# Antibody Fv substitutions against a *Photorhabdus* protein

The target was the protein designated *Photorhabdus luminescens* subsp. *laumondii* TTO1 complete genome segment 11/17.

Target sequence (residues unprefixed): MSSKIIYINPNQSFEIFKHGNIIFPNGYPEAIIKNNGPAPIRVINYWAPPIGDYNQYNYIDVYPGETKTLLAPVNAVYFYKIIVTNLSPIYNTEIEVTSQFWNW

Starting Fv (heavy chain H:, light chain L:, each numbered sequentially): VH: QVQLVQSGAEVKKPGSSVKVSCKASGYTFDDVLINWVRQAPGQGLEYLGIINPTLGITNYNEKFKGRVTITADKSTSTAYMELSSLRSEDTAVYYCARQDLIPPDYGYTDFVWGQGTMVTVSS VL: DVVMTQSPLSLPVTLGQPASISCRSSQSLLQSNGNNYLYWFQQRPGQSPRRLIYQNPPDRSGVPDRFSGSGSGTDFTLKISRVEAEDVGVYYCMQSFQPPYTFGQGTKLEIK

Predicted complex (target, then binder):
């Protein structure tokens, strides 16, 4: 399990993970999101069938100083991605993302 | 479909203040930013500031430092912009615009403008 | 503040011909995630502006196919493949990379 530090500008989104193919579906690990602040963030994961649009699975809001877990779909999916949005119009924020998917 | 309806035109004297309202229908203020922009007659667009209504956090163009106040009331889905110490050069159409925070790959990031509010500052 | 520079400022075009509008920023609008934080707006005479294009990933919902956006970093282009009478108006680029957001000067498109 590995961690990455990510910096996100005000009001902007960052795609922290994207994976998949049309041949076979995968199970995906959870992500542990620590927000070092100072801005709050929303983290959303998505899944998609082999052909079709992404669908939102879940989201979490992580305030400065909080650590929360983003759960992945229980079933295997063909495409998967996670997007983080900085909810502040003025402050940058630093987050730490810990997951097994950094080893993929 | 989101609609933004702004308050009606105003005529003000120099030195006074104006407060323009911007009401959203069709969606809540929970995942949006409200921008304020003005346009003097025959001129381009000039940015005033922005609010995240959920957080109450604002950012203002420094040109208007101390004269602009932007607020929001989530319960009524209404944002407000107040400009104080009015001068004749503040004569303009004032727009609000709703900006989605939803990432493009989830959907699209729309940017929807109100109809504008003419503010005339004259003696 | 990020300075946005449009060219040309006045663009007379023959009906049915293509049009191209340039927008340049004083610093890169490209984030490390590959996204460019730039909007194109159209303002028809007497109307409020409307969004044409958000530039990364491009979002053209509700916009005719003849409008397209290209470019990255500091140089961006709005193209109209075949100008129609309803396209008359002023076109603005706006950066949303960092507050305060800033606009280009506008490009007035006219039918000659």
């Amino acid at each position: 399990m590995s961690s990455k530090i990510i910096y996100i500008n005000p009001n902007q989104s960052f795609e922290i993970f994207k994976h998949g193919n049309i041949i076979f579906p995968n199970g995906y690990p959870e992500a542990i999101i620590k927000n070092n602040g100072p801005a709050p963030i929303r983290v959303i994961n998505y899944w998609a069938p082999p052909i079709g649009d992404y669908n939102q699975y879940n989201y979490i809001d992580v305030y400065p100083g909080e650590t929360k877990t983003l759960l992945a779909p229980v079933n295997a999916v063909y495409f998967y991605k996670i997007i983080v949005t900085n909810l502040s119009p003025i402050y940058n924020t630093e987050i730490e993302v810990t997951s097994q998917f950094w080893n993929w | 479909q989101v609609q933004l309806v702004q308050s009606g035109a105003e005529v003000k004297k120099p030195g006074s203040s104006v407060k323009v309202s911007c009401k959203a229908s069709g969606y809540t203020f929970d995942d949006v930013l409200i921008n304020w922009v003005r346009q003097a007659p025959g001129q381009g667009l000039e940015y005033l500031g922005i609010i995240n209504p959920t957080l109450g956090i604002t950012n203002y163009n420094e040109k208007f430092k101390g004269r602009v106040t932007i607020t929001a009331d989530k319960s009524t889905s209404t944002a407000y912009m107040e400009l104080s110490s009015l001068r004749s050069e503040d004569t303009a159409v004032y727009y609000c615009a709703r900006q989605d925070l939803i990432p493009p790959d989830y959907g699209y990031t729309d940017f929807v403008w109100g109809q504008g509010t003419m503010v005339t500052v004259s003696s | 503040d990020v300075v946005m520079t449009q060219s040309p400022l006045s663009l007379p075009v023959t009906l049915g011909q293509p049009a191209s509008i340039s927008c340049r920023s004083s610093q890169s609008l490209l984030q490390s995630n590959g996204n460019n934080y730039l909007y194109w707006f159209q303002q028809r005479p007497g109307q409020s502006p409307r969004r044409l294009i958000y530039q990364n990933p491009p979002d053209r919902s509700g916009v005719p196919d003849r409008f397209s956006g290209s470019g990255s970093g500091t140089d961006f282009t709005l193209k109209i493949s075949r100008v129609e009478a309803e396209d008359v108006g002023v076109y603005y680029c706006m950066q949303s990379f960092q507050p305060p957001y800033t606009f280009g000067q506008g490009t007035k498109l006219e039918i000659k």

All structures and binding outcomes here were predicted by computation, and none came from an assay.

## L:Q31N and L:N33F

The mutant carrying L:Q31N and L:N33F, both in CDR-L1, was predicted to bind far more strongly than the starting design. L:N33 had hydrogen-bonded to the S13 backbone and rested against F14. L:F33 gave up that bond but covered I6, F14 and I16, a hydrophobic patch well suited to an aromatic ring. L:31 made only glancing contact before and after.

Elsewhere, H:N59 gained a hydrogen bond to the P89 backbone, the L:F97 backbone gained one to N9, and H:L55 left P40. Burial of the patch was a plausible cause, although neither substitution was tested alone. This mutant became the current lead.

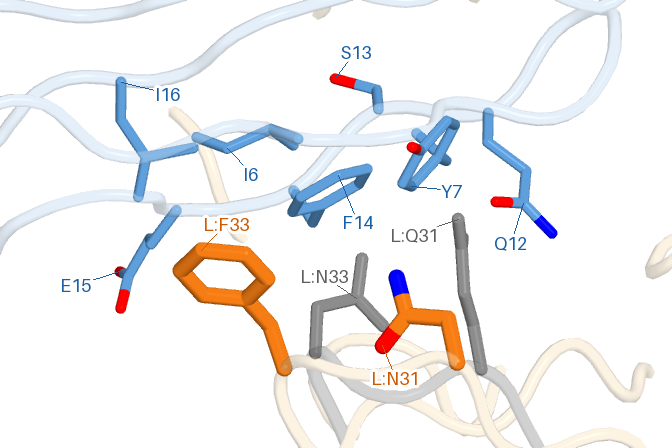
L:N33F and L:Q31N beside I6, Y7 and Q12 through I16, with old side chains gray, new ones orange and target residues blue. These views use one predicted model apiece and draw its polar contacts as dashes; the text goes by what most predictions agree on, which may be fewer bonds.

## H:L101T and H:Y106N

With H:L101T and H:Y106N in CDR-H3, predicted affinity fell sharply. H:L101 had nestled against N11, T85 and L87, whereas H:Y106 had no stable partner. The mutant could not be placed reliably on the target, perhaps because the shorter, more polar threonine failed to fill the leucine's site.

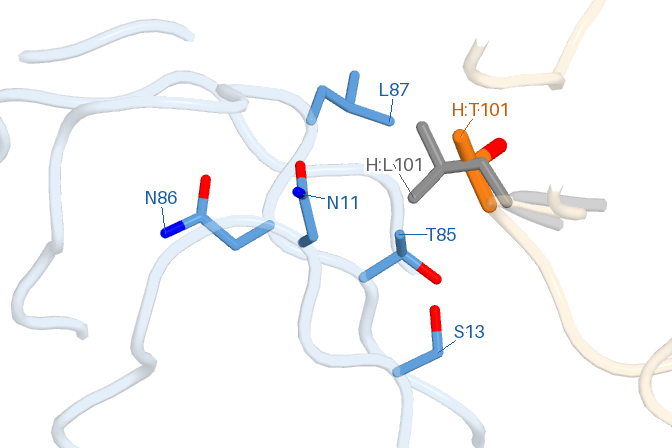
H:L101T with N11, S13, T85, N86 and L87.

## L:N31M and L:Y37T

The CDR-L1 pair L:N31M and L:Y37T amounted to a large downgrade in modelled binding. L:Y37 had lain against Q12 and hydrogen-bonded to the S13 backbone, but threonine only grazed Q12, probably for lack of reach. L:F33 also lost I16, and L:F97 lost its backbone bond to Q12. New contacts did not compensate: L:M31 met N9 and Q12, H:L55 regained P40, and the L:S96 backbone bonded to Q12.

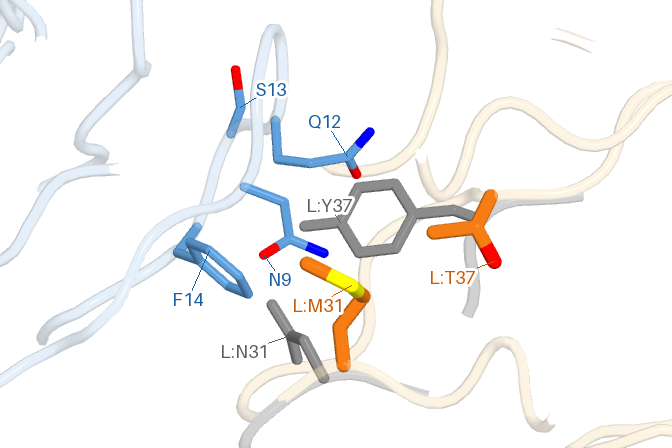
L:N31M and L:Y37T with N9, Q12, S13 and F14.

## H:N59D and H:Y108F

The H:N59D and H:Y108F mutant was computed to bind far less strongly than the current lead, and gave no trustworthy pose. In CDR-H2, H:N59 had bonded to the P89 backbone and packed against P89 and I90. Aspartate cannot normally donate a hydrogen bond to a carbonyl, and its charge may have been costly beside these nonpolar residues. H:Y108, in CDR-H3, had no lasting target contact, but an indirect effect remained possible.

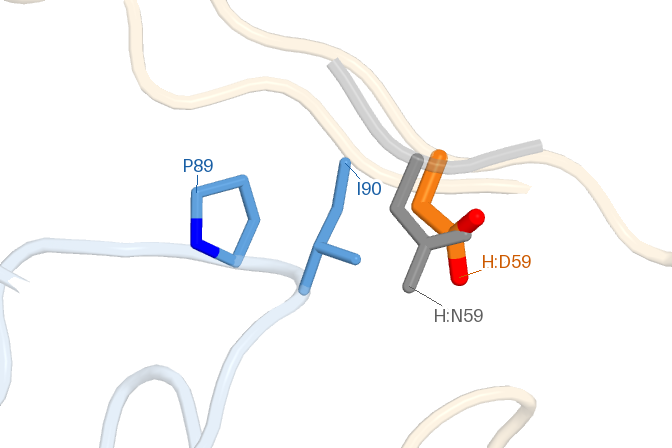
H:N59D beside P89 and I90.

## H:L55Y and L:N31Q

As a result of H:L55Y in CDR-H2 and the reversion L:N31Q, expected affinity dropped steeply. H:Y55 leaned on L87 as leucine had. L:Q31 went beyond asparagine's faint contacts, packing against F14 and hydrogen-bonding to Q12 and the Y7 backbone. These richer contacts did not explain the loss.

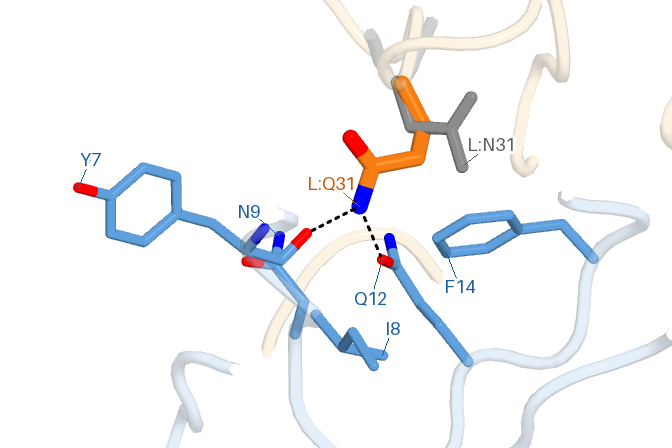
L:N31Q with Y7, I8, N9, Q12 and F14.

## H:I57L and H:Y106D

H:I57L in CDR-H2 and H:Y106D in CDR-H3 together were an upgrade to predicted binding. H:L57 sat against P89 just as isoleucine had, and neither residue at H:106 engaged the target consistently. Leucine's different branching may have fitted the proline ring better, but the contacts showed no clear cause. Both substitutions were carried forward, joining L:Q31N and L:N33F in the current lead.

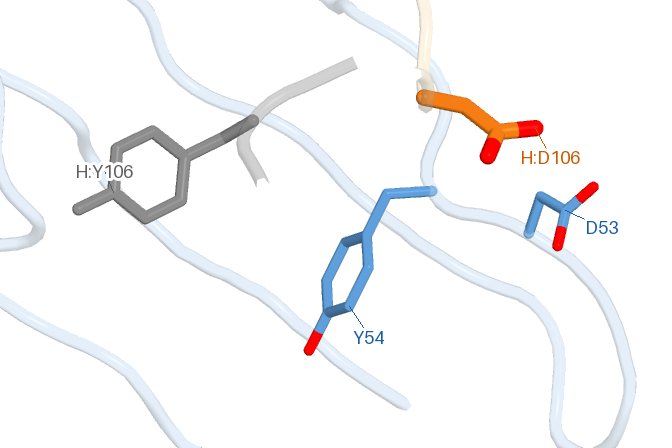
H:Y106D with D53 and Y54, the old binder overlaid on the new pose.

## H:L101K and L:Y37P

Assessed for binding, the H:L101K and L:Y37P mutant came out far weaker in prediction than the current lead. No dependable complex emerged, so the reasons could only be inferred. Lysine brought a charge to the site where leucine had met N11, T85 and L87. Proline could not supply tyrosine's bond to S13 and may have distorted CDR-L1.

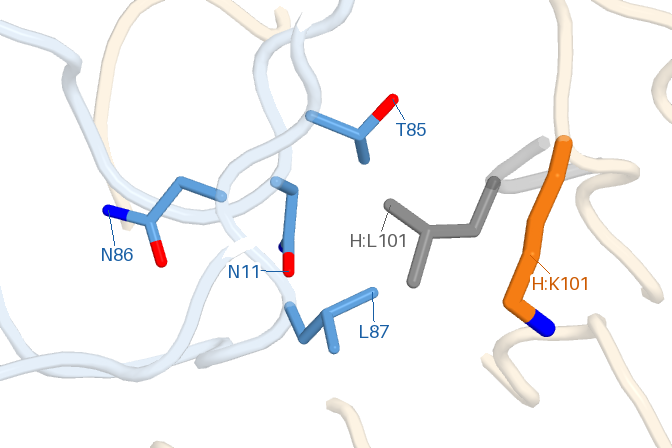
H:L101K overlaid on the earlier design's pose, with N11, T85, N86 and L87.

## H:D106Y and L:F33D

The reversion H:D106Y, combined with L:F33D, greatly reduced computed affinity. H:106 still had no regular partner. L:D33 touched S13 and F14 but no longer I6 or I16, consistent with a small charged group suiting that patch poorly, and L:F97 lost its backbone bond to N9. The decline came despite new packing of H:L55 on P40 and H:L57 on Y91, and a hydrogen bond from L:N31 to the S13 backbone.

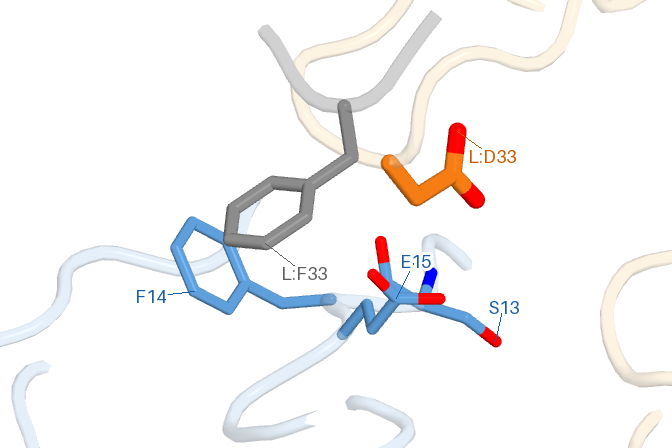
L:F33D with S13, F14 and E15, the old binder overlaid on the new pose.

## H:N52Y and L:N31R

H:N52Y with L:N31R was a major setback for predicted binding and left the pose uncertain. In CDR-H2, H:N52 had hydrogen-bonded to the L87 backbone while touching P89, an arrangement that a bulky tyrosine probably could not reproduce. Arginine also added length and charge where L:N31 had merely brushed Q12 and F14.

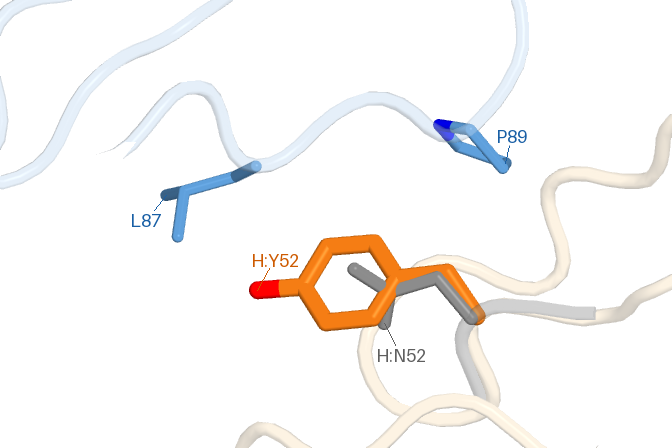
H:N52Y overlaid on the earlier design's pose, with L87 and P89.

## L:F33M and L:Y37H

The mutant with L:F33M and L:Y37H was modelled as binding much less strongly than the current lead. L:M33 kept F14 and I16 but lost I6. L:H37 stayed against Q12 and hydrogen-bonded to it, but lacked tyrosine's bond to the S13 backbone. The H:P103 backbone gained a bond to Y46. Even these related side chains apparently replaced the larger rings only in part.

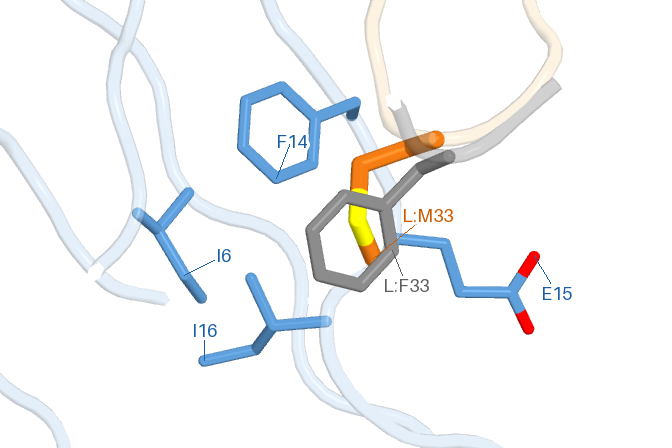
L:F33M with I6, F14, E15 and I16.

## H:L57F and H:D105I

Following H:L57F and H:D105I, predicted affinity decreased greatly, and the Fv adopted a different pose. H:F57 packed against Y91 instead of P89. In CDR-H3, H:D105 had only skimmed Q56, whereas H:I105 lay against R42 and Y59. The added hydrophobic bulk may have favored a poorer arrangement, though either substitution could have driven the shift.

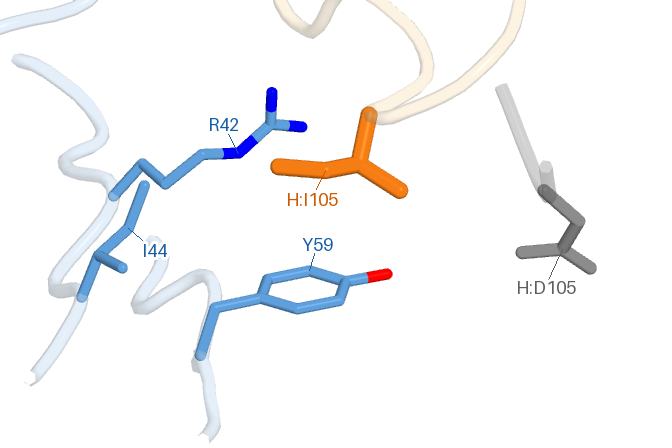
H:D105I with R42, I44 and Y59, the old binder overlaid on the new pose.

## H:L101Y and L:P99S

H:L101Y and L:P99S counted as a severe downgrade to computed binding, with no reliable placement on the target. Tyrosine may have been too large for leucine's site among N11, T85 and L87. In CDR-L3, serine removed the proline ring that had rested on P10 and may have loosened the loop.

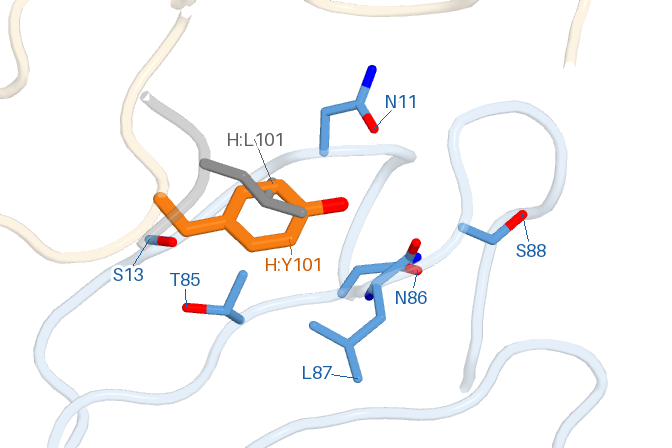
H:L101Y with N11, S13 and T85 through S88.

## L:R60K and L:F97L

The L:R60K and L:F97L mutant was expected to bind less strongly than the current lead, a milder loss than the preceding ones. Neither residue at L:60, in CDR-L2, held a target contact. In CDR-L3, L:L97 kept the backbone bond to N9 but lost the one to Q12, suggesting that the phenylalanine side chain had helped position the main chain.

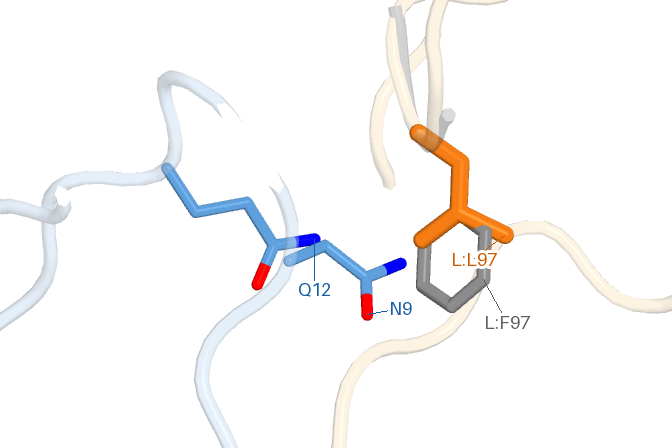
L:F97L beside N9 and Q12.

## H:D106N and L:Y37Q

As a result of H:D106N and L:Y37Q, modelled affinity fell substantially. H:N106 picked up a marginal contact with Y54. L:Q37 scarcely reached Q12 and made no bond to S13, while the L:F97 backbone again lost Q12. The resemblance to the mutant containing L:Y37T suggested that tyrosine also supported the neighboring CDR-L3 contact.

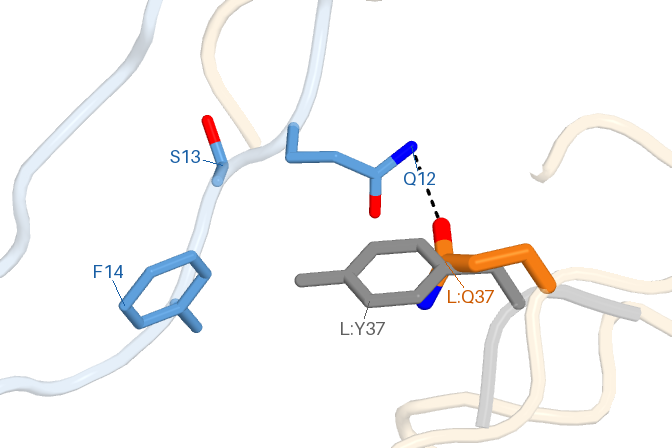
L:Y37Q with Q12, S13 and F14.

## L:F33I and L:F97D

L:F33I with L:F97D was a large step down in predicted binding. Isoleucine only brushed F14 and E15 where phenylalanine had covered I6, F14 and I16, so hydrophobicity alone seemed insufficient. L:D97 hydrogen-bonded to Q12 but lacked the former backbone bonds to N9 and Q12. New packing of L:S32 against F14 did not make up the difference.

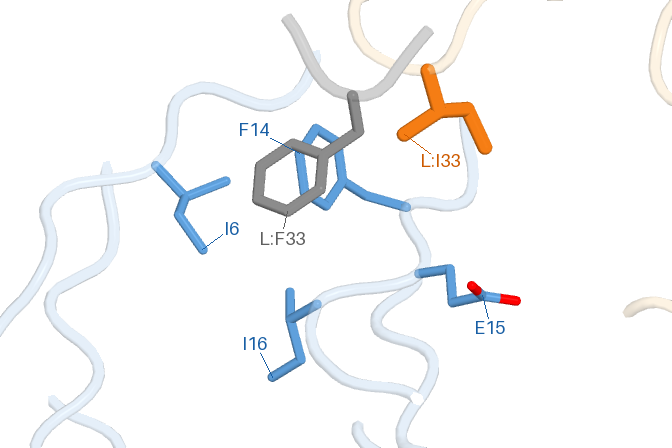
L:F33I with I6, F14, E15 and I16.

## H:N52L and L:F97M

The mutant bearing H:N52L and L:F97M was predicted to bind far more weakly than the current lead, and in a different pose. Leucine, with no side-chain hydrogen-bond donor, lost asparagine's hold on L87 and P89 and only grazed P40. The L:M97 backbone bonded to N11 instead of N9 and Q12. Disturbing anchors on both chains may have let the Fv shift.

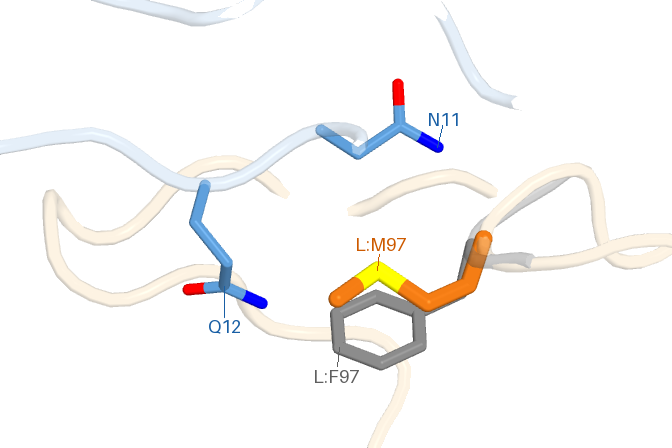
L:F97M with N11 and Q12, the old binder overlaid on the new pose.

## H:L101Q and L:P99L

With H:L101Q and L:P99L, computed affinity declined sharply, and no convincing pose was found. Glutamine placed a polar amide where leucine had packed against N11, T85 and L87. Leucine at L:99 was nonpolar but lacked the rigid ring that had met P10. Either substitution could have been responsible.

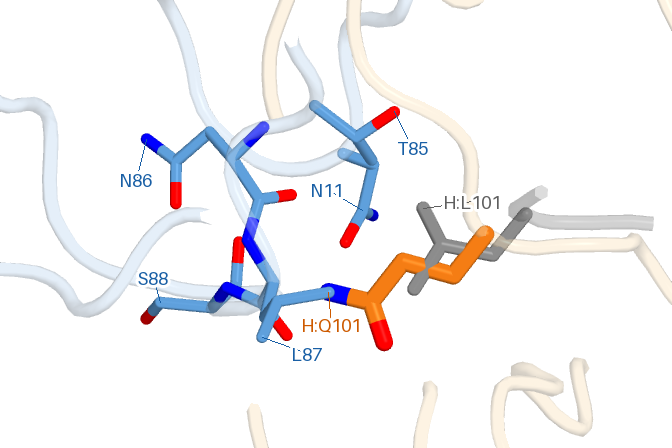
H:L101Q overlaid on the earlier design's pose, with N11 and T85 through S88.

## L:Q31N, L:N33F, H:I57L and H:Y106D together

The best design overall carried these four substitutions. It was predicted to bind far more strongly than the starting Fv, and its interface was modelled with confidence.

Final sequence: VH: QVQLVQSGAEVKKPGSSVKVSCKASGYTFDDVLINWVRQAPGQGLEYLGIINPTLGLTNYNEKFKGRVTITADKSTSTAYMELSSLRSEDTAVYYCARQDLIPPDDGYTDFVWGQGTMVTVSS VL: DVVMTQSPLSLPVTLGQPASISCRSSQSLLNSFGNNYLYWFQQRPGQSPRRLIYQNPPDRSGVPDRFSGSGSGTDFTLKISRVEAEDVGVYYCMQSFQPPYTFGQGTKLEIK

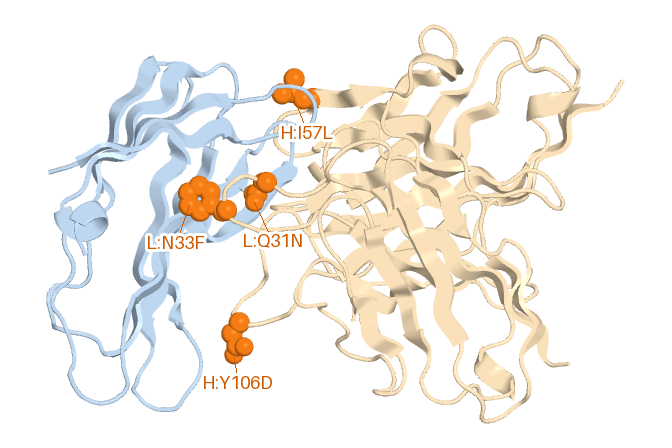
The whole final complex, with the target pale blue, the binder pale orange and the side chains that differ from the start as orange spheres.

On the light chain, the predictions favored phenylalanine at L:33 to span I6, F14 and I16, and tyrosine at L:37 to pack against Q12 and reach the S13 backbone. They also favored keeping L:F97, whose backbone bonded to N9 and Q12, and the ring of L:P99 against P10.

On the heavy chain, they favored small, neutral hydrogen-bond donors, H:N52 and H:N59, for the backbones of L87 and P89. Medium-sized aliphatic side chains suited the surrounding surface: H:L55 on L87, H:L57 on P89, and H:L101 among N11, T85 and L87. The remaining contacts came from positions that were never varied. H:D31 formed a salt bridge with R42, H:I102 packed against R42 and T85, and N11 received packing from H:L33 and a hydrogen bond from L:Y101.

Because substitutions always came in pairs, each single-position preference remained an inference. Within that limit, the predictions disfavored polar, charged or aromatic replacements for H:L101, aromatic bulk at H:52, H:55 or H:57, loss of the amide at H:52 or H:59, and replacement of the native L:Y37, L:F97 and L:P99 or the introduced L:F33. Contacts gained elsewhere never restored predicted binding once the hold on the I6, F14 and I16 patch had been weakened.